The target is a bacterial protein annotated as cytochrome c biogenesis protein CcdA. Its binding site spans a helical face and neighboring strands and loops.

Target sequence: MTSYIEIKTTTGSREQAMIIAQHLVGKKLAACVQILEPITSIYRWKGKVETAQEWLCLIKTQADLFDKAEAAIKKMHSYEIPEIIAVPIVKGSKEYLQWIHEETGNRTKGLKAEY

The binder is an 82-residue minibinder that sets two helices against that face.

Starting sequence: NEQPPAGAGGKTPRGRRDEQAIILRVLGELLEESPPEDFQATLETMEEVVRRAESGESDVLTPEGVAEAKRLIAQLRAKMAQ

In silico complex, binder last:
């Protein structure tokens, strides 16, 4: 069964977002990573409400790649507890979802594909 | 107070330096592991990291870190010339 997710992670610098994006796409752990302009995060940490500027990554991939993508992000992330969460893609255009499938995972790499 | 901010999105007290080490390590991994068809995209990522540091848009890399990133760029360019 093939299902698709959008993984969200936030970084403390644009550089960190860029290297995570390049690695995930290059390793076929994601078809696409969108890096947003910086956002403002307001959160409670060690008893205090804090405000920080962060870079949000929106990562498109197959659901069965979450564990591999999470492991890769953790290795490249500088936070003690990085945000790494997935949201299911309930529907998408057929061509777009097929593109995510084709550009991720190892199954196309190991086959003598017609493409 | 000298307490650095902390949180899900915050940096560690040494996050700038720890961030640099992680960034340089991953750039090195990209150099070693990119297939030739990805060399140009890898180069553009490395160059963007350096450009932001040199323009003052980012302070994640020290001058020594910028020099190391430039050495990685030179190595990738040498691989591209082969």
């Amino acid at each position: 069964m093939t299902s698709y997710i959008e993984i969200k992670t936030t970084t403390g610098s644009r550089e960190q977002a860029m290297i995570i994006a390049q690695h995930l796409v290059g390793k076929k752990l994601a078809a696409c990573v969108q890096i947003l302009e910086p956002i403002t995060s307001i959160y409670r940490w060690k008893g205090k409400v804090e405000t920080a500027q962060e870079w949000l990554c929106l990562i498109k991939t197959q659901a069965d790649l979450f564990d591999k993508a999470e492991a890769a992000i953790k290795k490249m992330h500088s936070y003690e507890i990085p945000e790494i969460i997935a949201v299911p893609i309930v529907k998408g255009s057929k061509e777009y979802l097929q593109w995510i499938h084709e550009e991720t995972g190892n199954r196309t790499k190991g086959l003598k594909a017609e493409y | 107070n000298e307490q650095p901010p902390a949180g899900a999105g915050g940096k560690t007290p040494r996050g700038r330096r720890d961030e640099q080490a992680i960034i340089l390590r991953v750039l090195g991994e990209l150099l070693e592991e990119s297939p030739p068809e990805d060399f140009q995209a890898t180069l553009e990522t490395m160059e963007e990291v350096v450009r932001r540091a040199e323009s003052g848009e980012s302070d994640v890399l020290t001058p020594e870190g910028v020099a190391e990133a430039k050495r990685l760029i030179a190595q990738l360019r040498a691989k591209m010339a082969q």

All structures are computed, and each outcome is a prediction from the modeled interface, not a measurement. Each design is compared with the parent sequence, the best so far. Mutated residues are the binder's, and the partners they touch are the target's.

## Design 1: E48R

Glu48, in helix 2, rests against the target's Met18. What does reversing its charge with E48R do?

Prediction: The effect is negative, and the parent sequence stays. Arg48 still touches Met18, but the binder shifts, possibly repelled by the target's nearby Arg14.

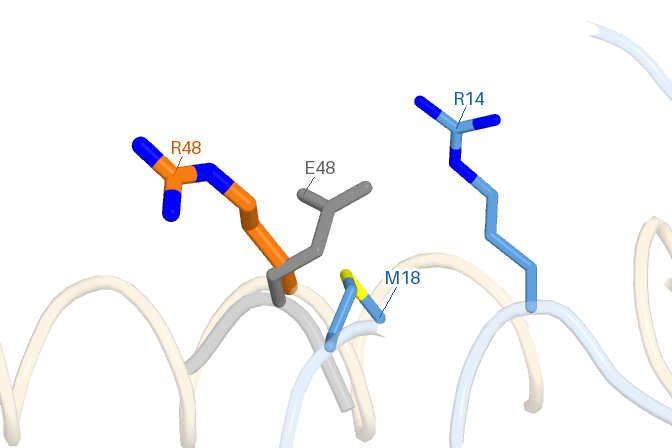
E48R near Arg14 and Met18, with the old side chain gray, the new one orange and target residues blue. These views use one predicted model apiece and draw its polar contacts as dashes; some don't hold up in repeat predictions, and the text doesn't count them.

## Design 2: T42V

Thr42, in helix 2, only grazes the target's Gln22. Does T42V, trading a hydroxyl for a methyl, matter?

Prediction: The calculation favors it, and T42V carries forward. Val42 packs against Gln22, while binder Glu19 reaches Gln16 and binder Leu27 reaches Ile19. The nonpolar group may seat the helices more snugly.

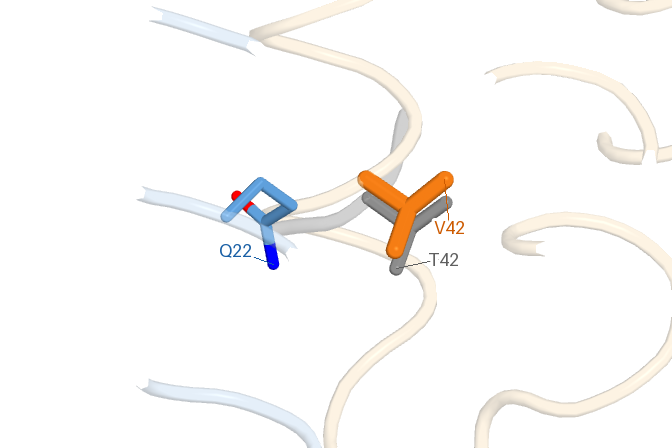
T42V beside target Gln22.

## Design 3: I23V, L27K, D38R

In helix 1, Ile23 touches the target's Glu15 and Ile19, and Leu27 also meets Ile19. Asp38, in helix 2, skims Gly26. How do I23V, L27K and D38R fare?

Prediction: They are strongly disfavored and dropped. No reliable binding arrangement emerges. Weaker hydrophobic cover for Ile19 is a plausible cause, though no mutation can be singled out.

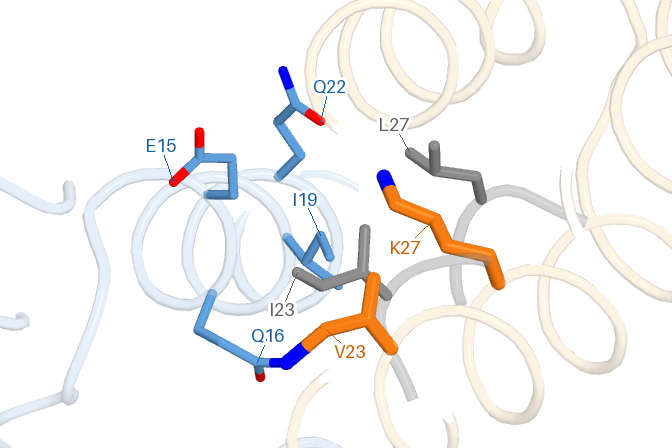
I23V and L27K with target Glu15, Gln16, Ile19 and Gln22.

## Design 4: E19Q

Glu19, in helix 1, hydrogen-bonds to the target's Ser13 and touches Gln16 and Ser78. What if E19Q removes its charge?

Prediction: The effect is about neutral, so Glu19 stays. Glutamine keeps the same contacts, suggesting that shape and hydrogen bonding matter more here than charge.

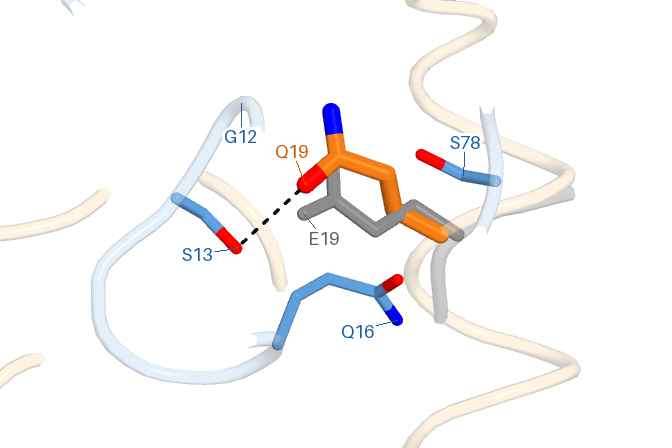
E19Q with target Gly12, Ser13, Gln16 and Ser78.

## Design 5: T45H

Thr45, in helix 2, hydrogen-bonds to the target's Gln22. What happens when T45H puts a ring there?

Prediction: The effect is strongly negative, and threonine remains. The binder cannot be placed with confidence, perhaps because histidine is too bulky for this spot.

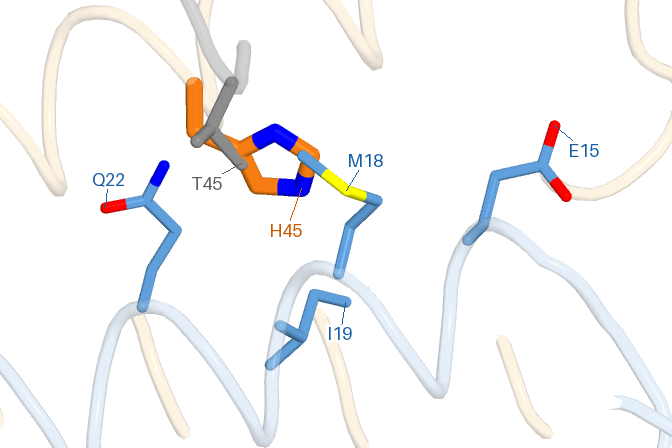
T45H with target Glu15, Met18, Ile19 and Gln22.

## Design 6: D18R, A41S, V49I

Asp18, in helix 1, has no lasting partner. In helix 2, Ala41 brushes the target's Gln22 and Val49 leans on Glu15. What follows from D18R, A41S and V49I?

Prediction: The effect is positive, and all three join the parent sequence. Arg18 reaches Ser78, Ser41 hydrogen-bonds to Gln22, and the larger Ile49 spans Glu15 and Met18. Together these gains apparently outweigh some lost packing by binder Glu19, Arg52 and Val60.

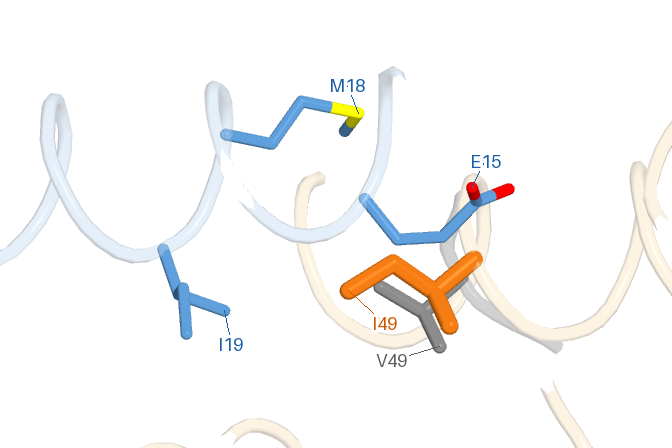
V49I with target Glu15, Met18 and Ile19.

## Design 7: A6H, L30F

Ala6, in the N-terminal loop, shares a backbone hydrogen bond with the target's Ile81 and touches Pro82 and Glu83. Leu30, in helix 1, meets Gln22. How do the rings of A6H and L30F fare?

Prediction: The pair is favored and carried forward. His6 lies against Tyr43, Glu54 and Glu83, hydrogen-bonding to Glu54 and, through its backbone, Tyr43. Phe30 covers Ile19, Gln22 and His23, and binder Pro4 and Gly7 gain contacts too. Better loop anchoring, broader helix packing or both could be responsible.

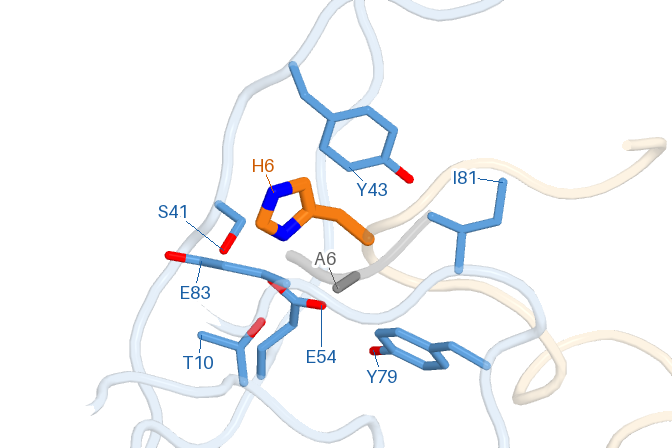
A6H with target residues including Tyr43, Glu54, Ile81 and Glu83.

## Design 8: P4S, E32D

Loop residue Pro4 sits on the target's Tyr43 and Trp45, while Glu32, in helix 1, has no regular partner. Do P4S and E32D change anything?

Prediction: The outcome hardly moves, and neither is kept. Ser4 touches both rings and hydrogen-bonds to Tyr43, while Asp32 stays uninvolved. The loop trades some hydrogen bonds for others, which may balance out.

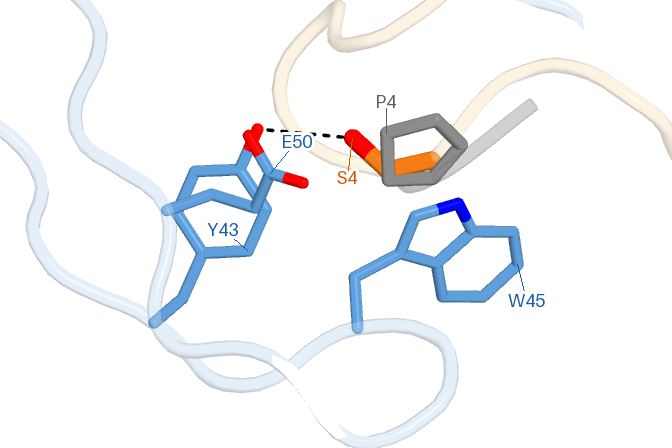
P4S with target Tyr43, Trp45 and Glu50.

## Design 9: E2Y, E19F

Loop residue Glu2 forms a salt bridge with the target's Lys46, and Glu19 hydrogen-bonds to Ser13. What if E2Y and E19F make both aromatic?

Prediction: The calculation strongly disfavors this, so both glutamates stay. Tyr2 merely brushes Glu80, and Phe19 lies against Glu15, Gln16 and Ile19. The rearranged packing probably cannot replace the lost polar links.

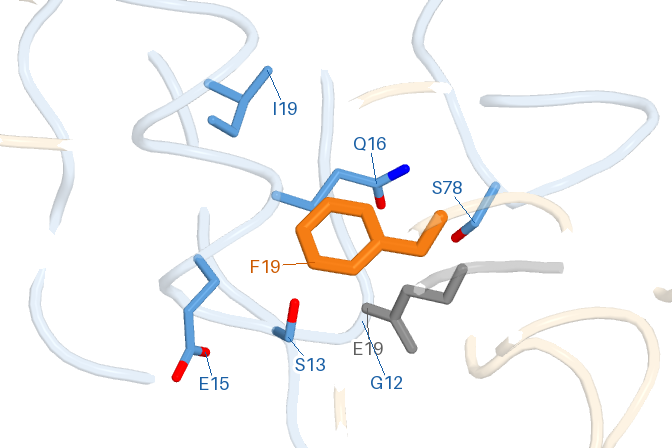
E19F with target residues including Ser13, Glu15, Gln16 and Ile19.

## Design 10: R18G, I22K, V42L

Arg18 now hydrogen-bonds to the backbone of the target's Ser78. Ile22, a turn along helix 1, touches Met76 and Ser78, and Val42 meets Gln22. What do R18G, I22K and V42L do?

Prediction: Their effect is negative, and they are discarded. Gly18 loses contact, Leu42 scarcely reaches Gln22, and binder Arg25 lets go of Lys75. Lys22 keeps Met76 and bonds to the His77 backbone, seemingly too little compensation.

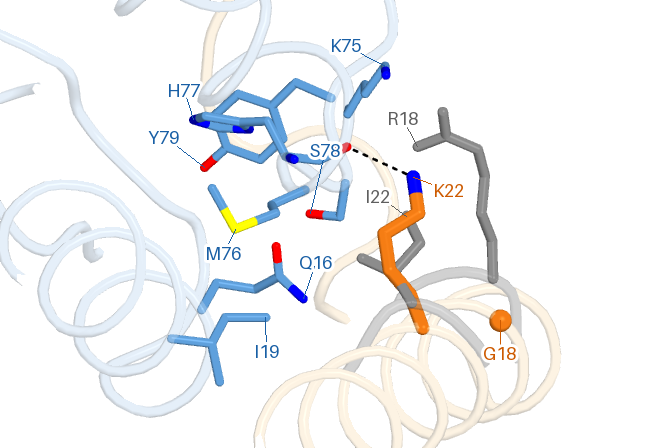
I22K and R18G with target residues including Met76, His77 and Ser78.

## Design 11: R25I

Arg25, in helix 1, hydrogen-bonds to the backbone of the target's Lys75. How does the nonpolar replacement R25I compare?

Prediction: It is roughly a tie, and Arg25 stays. Ile25 makes no lasting contact, so that hydrogen bond appears dispensable.

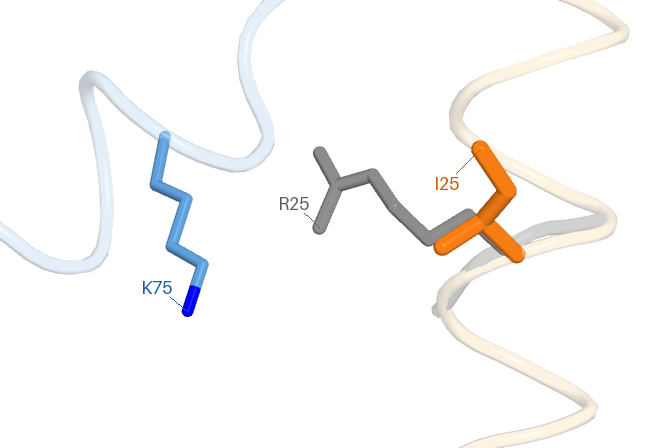
R25I beside target Lys75.

## Design 12: E2K, R52W, S58K

Glu2 pairs with the target's Lys46. Arg52, in helix 2, lies against Arg14 and forms a salt bridge with Glu15, which binder loop residue Ser58 also hydrogen-bonds. What comes of E2K, R52W and S58K?

Prediction: A large negative effect rules them out. Lys2 only skims Trp45 and Glu80, Trp52 rests on Arg14 and Glu15, and Lys58 disengages. Losing the salt bridges and hydrogen bond together is the likely cost.

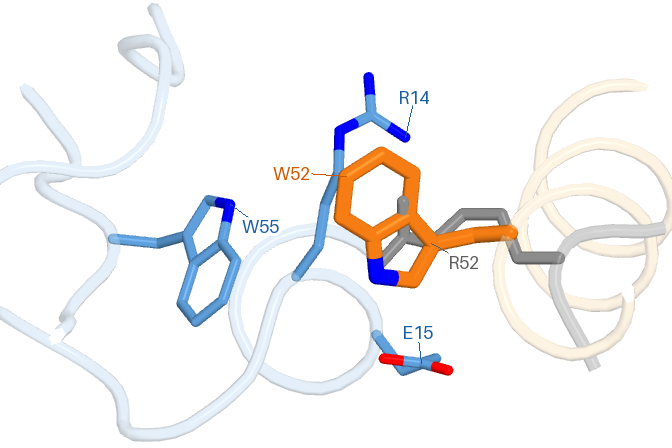
R52W with target Arg14, Glu15 and Trp55.

## Design 13: E33D

Glu33, in helix 1, forms a salt bridge with the target's Lys27. Does shortening it with E33D matter?

Prediction: The calculation is largely indifferent, and Glu33 remains. Asp33 hardly reaches Lys27, suggesting that this bridge contributes little.

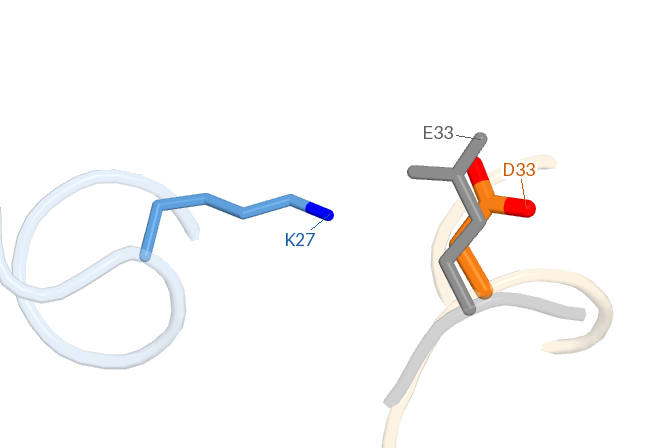
E33D beside target Lys27.

## Design 14: A8F, V26W, F30I

Loop residue Ala8 touches the target's Tyr79. In helix 1, Val26 meets Ile19 and Met76, and Phe30 covers Ile19, Gln22 and His23. What if A8F, V26W and F30I redistribute the bulk?

Prediction: The combination is disfavored and set aside. Phe8 keeps Tyr79, and Trp26 adds Gln22 and a hydrogen bond to His23, but Ile30 only grazes His23. Binder Glu19 and Ile23 also lose packing, so helix 1 may sit less well.

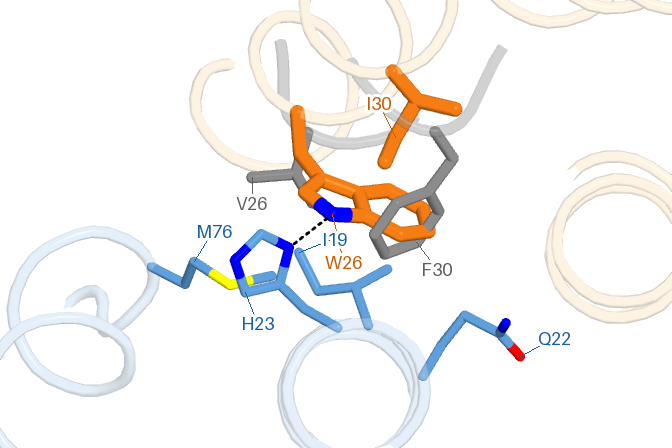
V26W and F30I with target Ile19, Gln22, His23 and Met76.

## Design 15: V60A

Loop residue Val60 lightly touches the target's Ser13 and Glu15. What does trimming it with V60A do?

Prediction: Little changes, and valine stays. Ala60 settles against Glu15 while binder Ile23 loses Gln16, perhaps an even trade.

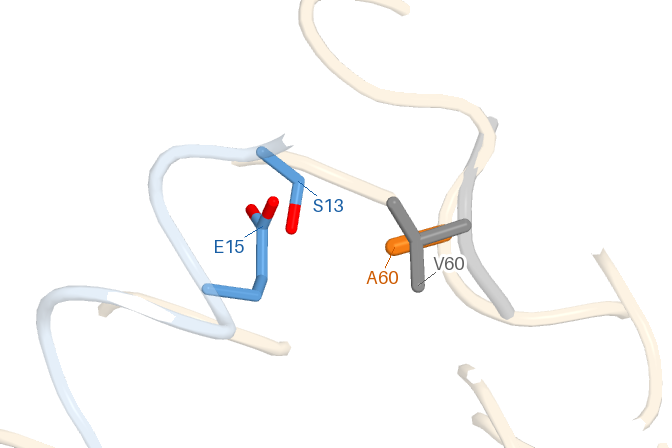
V60A with target Ser13 and Glu15.

## Design 16: R18I, I23P

Arg18 bonds to the target's Ser78 backbone, and Ile23 now rests on Glu15 and Gln16. How does helix 1 take R18I and I23P?

Prediction: The pair is heavily disfavored and dropped, with no dependable model of the complex. Proline probably disrupts the helix, and isoleucine's side chain cannot supply arginine's hydrogen bond.

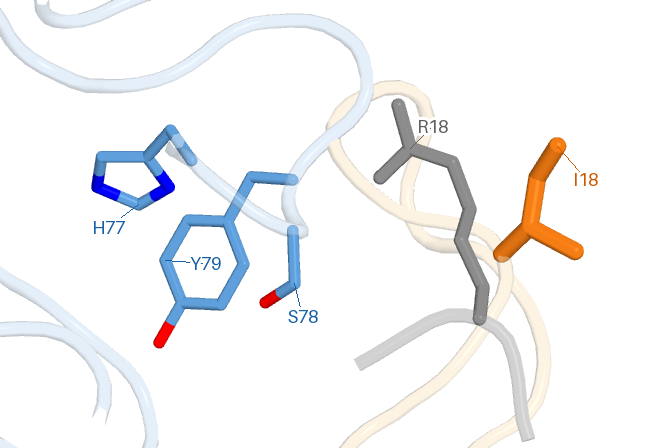
R18I, overlaid on the parent's pose, with target His77, Ser78 and Tyr79.

## Design 17: P5V, G7I, R52E

In the loop, Pro5 touches the target's Trp45 and Ile81, and the Gly7 backbone bonds to Glu54 and Tyr79. Arg52 pairs with Glu15. What results from P5V, G7I and R52E?

Prediction: The effect is sharply negative, so the parent sequence stands. Val5 keeps its packing and adds a backbone bond to Glu80. Ile7 trades hydrogen bonds for packing, and binder His6 loses its bonds to Tyr43 and Glu54. Glu52 pairs with Arg14 but sits near the like-charged Glu15. Loop crowding and repulsion may both contribute.

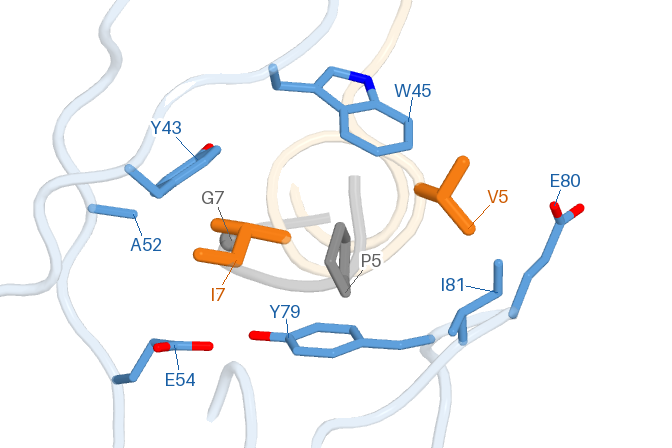
G7I and P5V with target residues including Tyr43, Trp45, Glu54 and Tyr79.

## What the target wants

Design 7 is the overall best, strongly favored over the start by the calculation. It carries A6H, D18R, L30F, A41S, T42V and V49I.

Final sequence: NEQPPHGAGGKTPRGRRREQAIILRVLGEFLEESPPEDFQSVLETMEEIVRRAESGESDVLTPEGVAEAKRLIAQLRAKMAQ

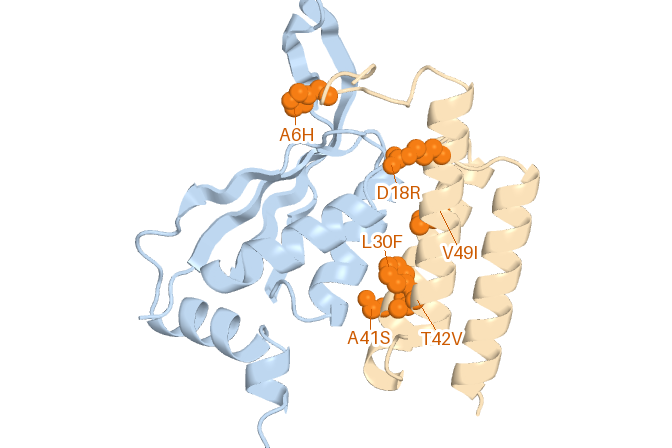
The final complex, with the target pale blue, the binder pale orange and side chains that differ from the start as orange spheres.

The predictions favor hydrophobic binder residues along the target's helical face: Ile22, Ile23, Val26 and Phe30 from helix 1, and Val42 and Ile49 from helix 2. The binder's small hydroxyl-bearing Ser41 and Thr45 suit target Gln22. Of the retained mutations, only T42V is tested alone.

Around this core, they favor glutamate or glutamine at binder position 19 for Ser13, Arg18 for Ser78, Glu48 for Arg14, and Arg52 and Ser58 for Glu15. In the binder's loop, Glu2 pairs with Lys46, while His6 and Gly7 supply hydrogen bonds around Tyr43, Glu54 and Tyr79. Positions 4, 25, 32, 33 and 60 tolerate the replacements tried.

The calculation disfavors histidine at 45 and arginine at 48. Combined mutations also suggest avoiding proline within helix 1, lysine in the hydrophobic patch, extra bulk at 7 or 26, and aromatic rings in place of the polar contacts at 2, 19 and 52.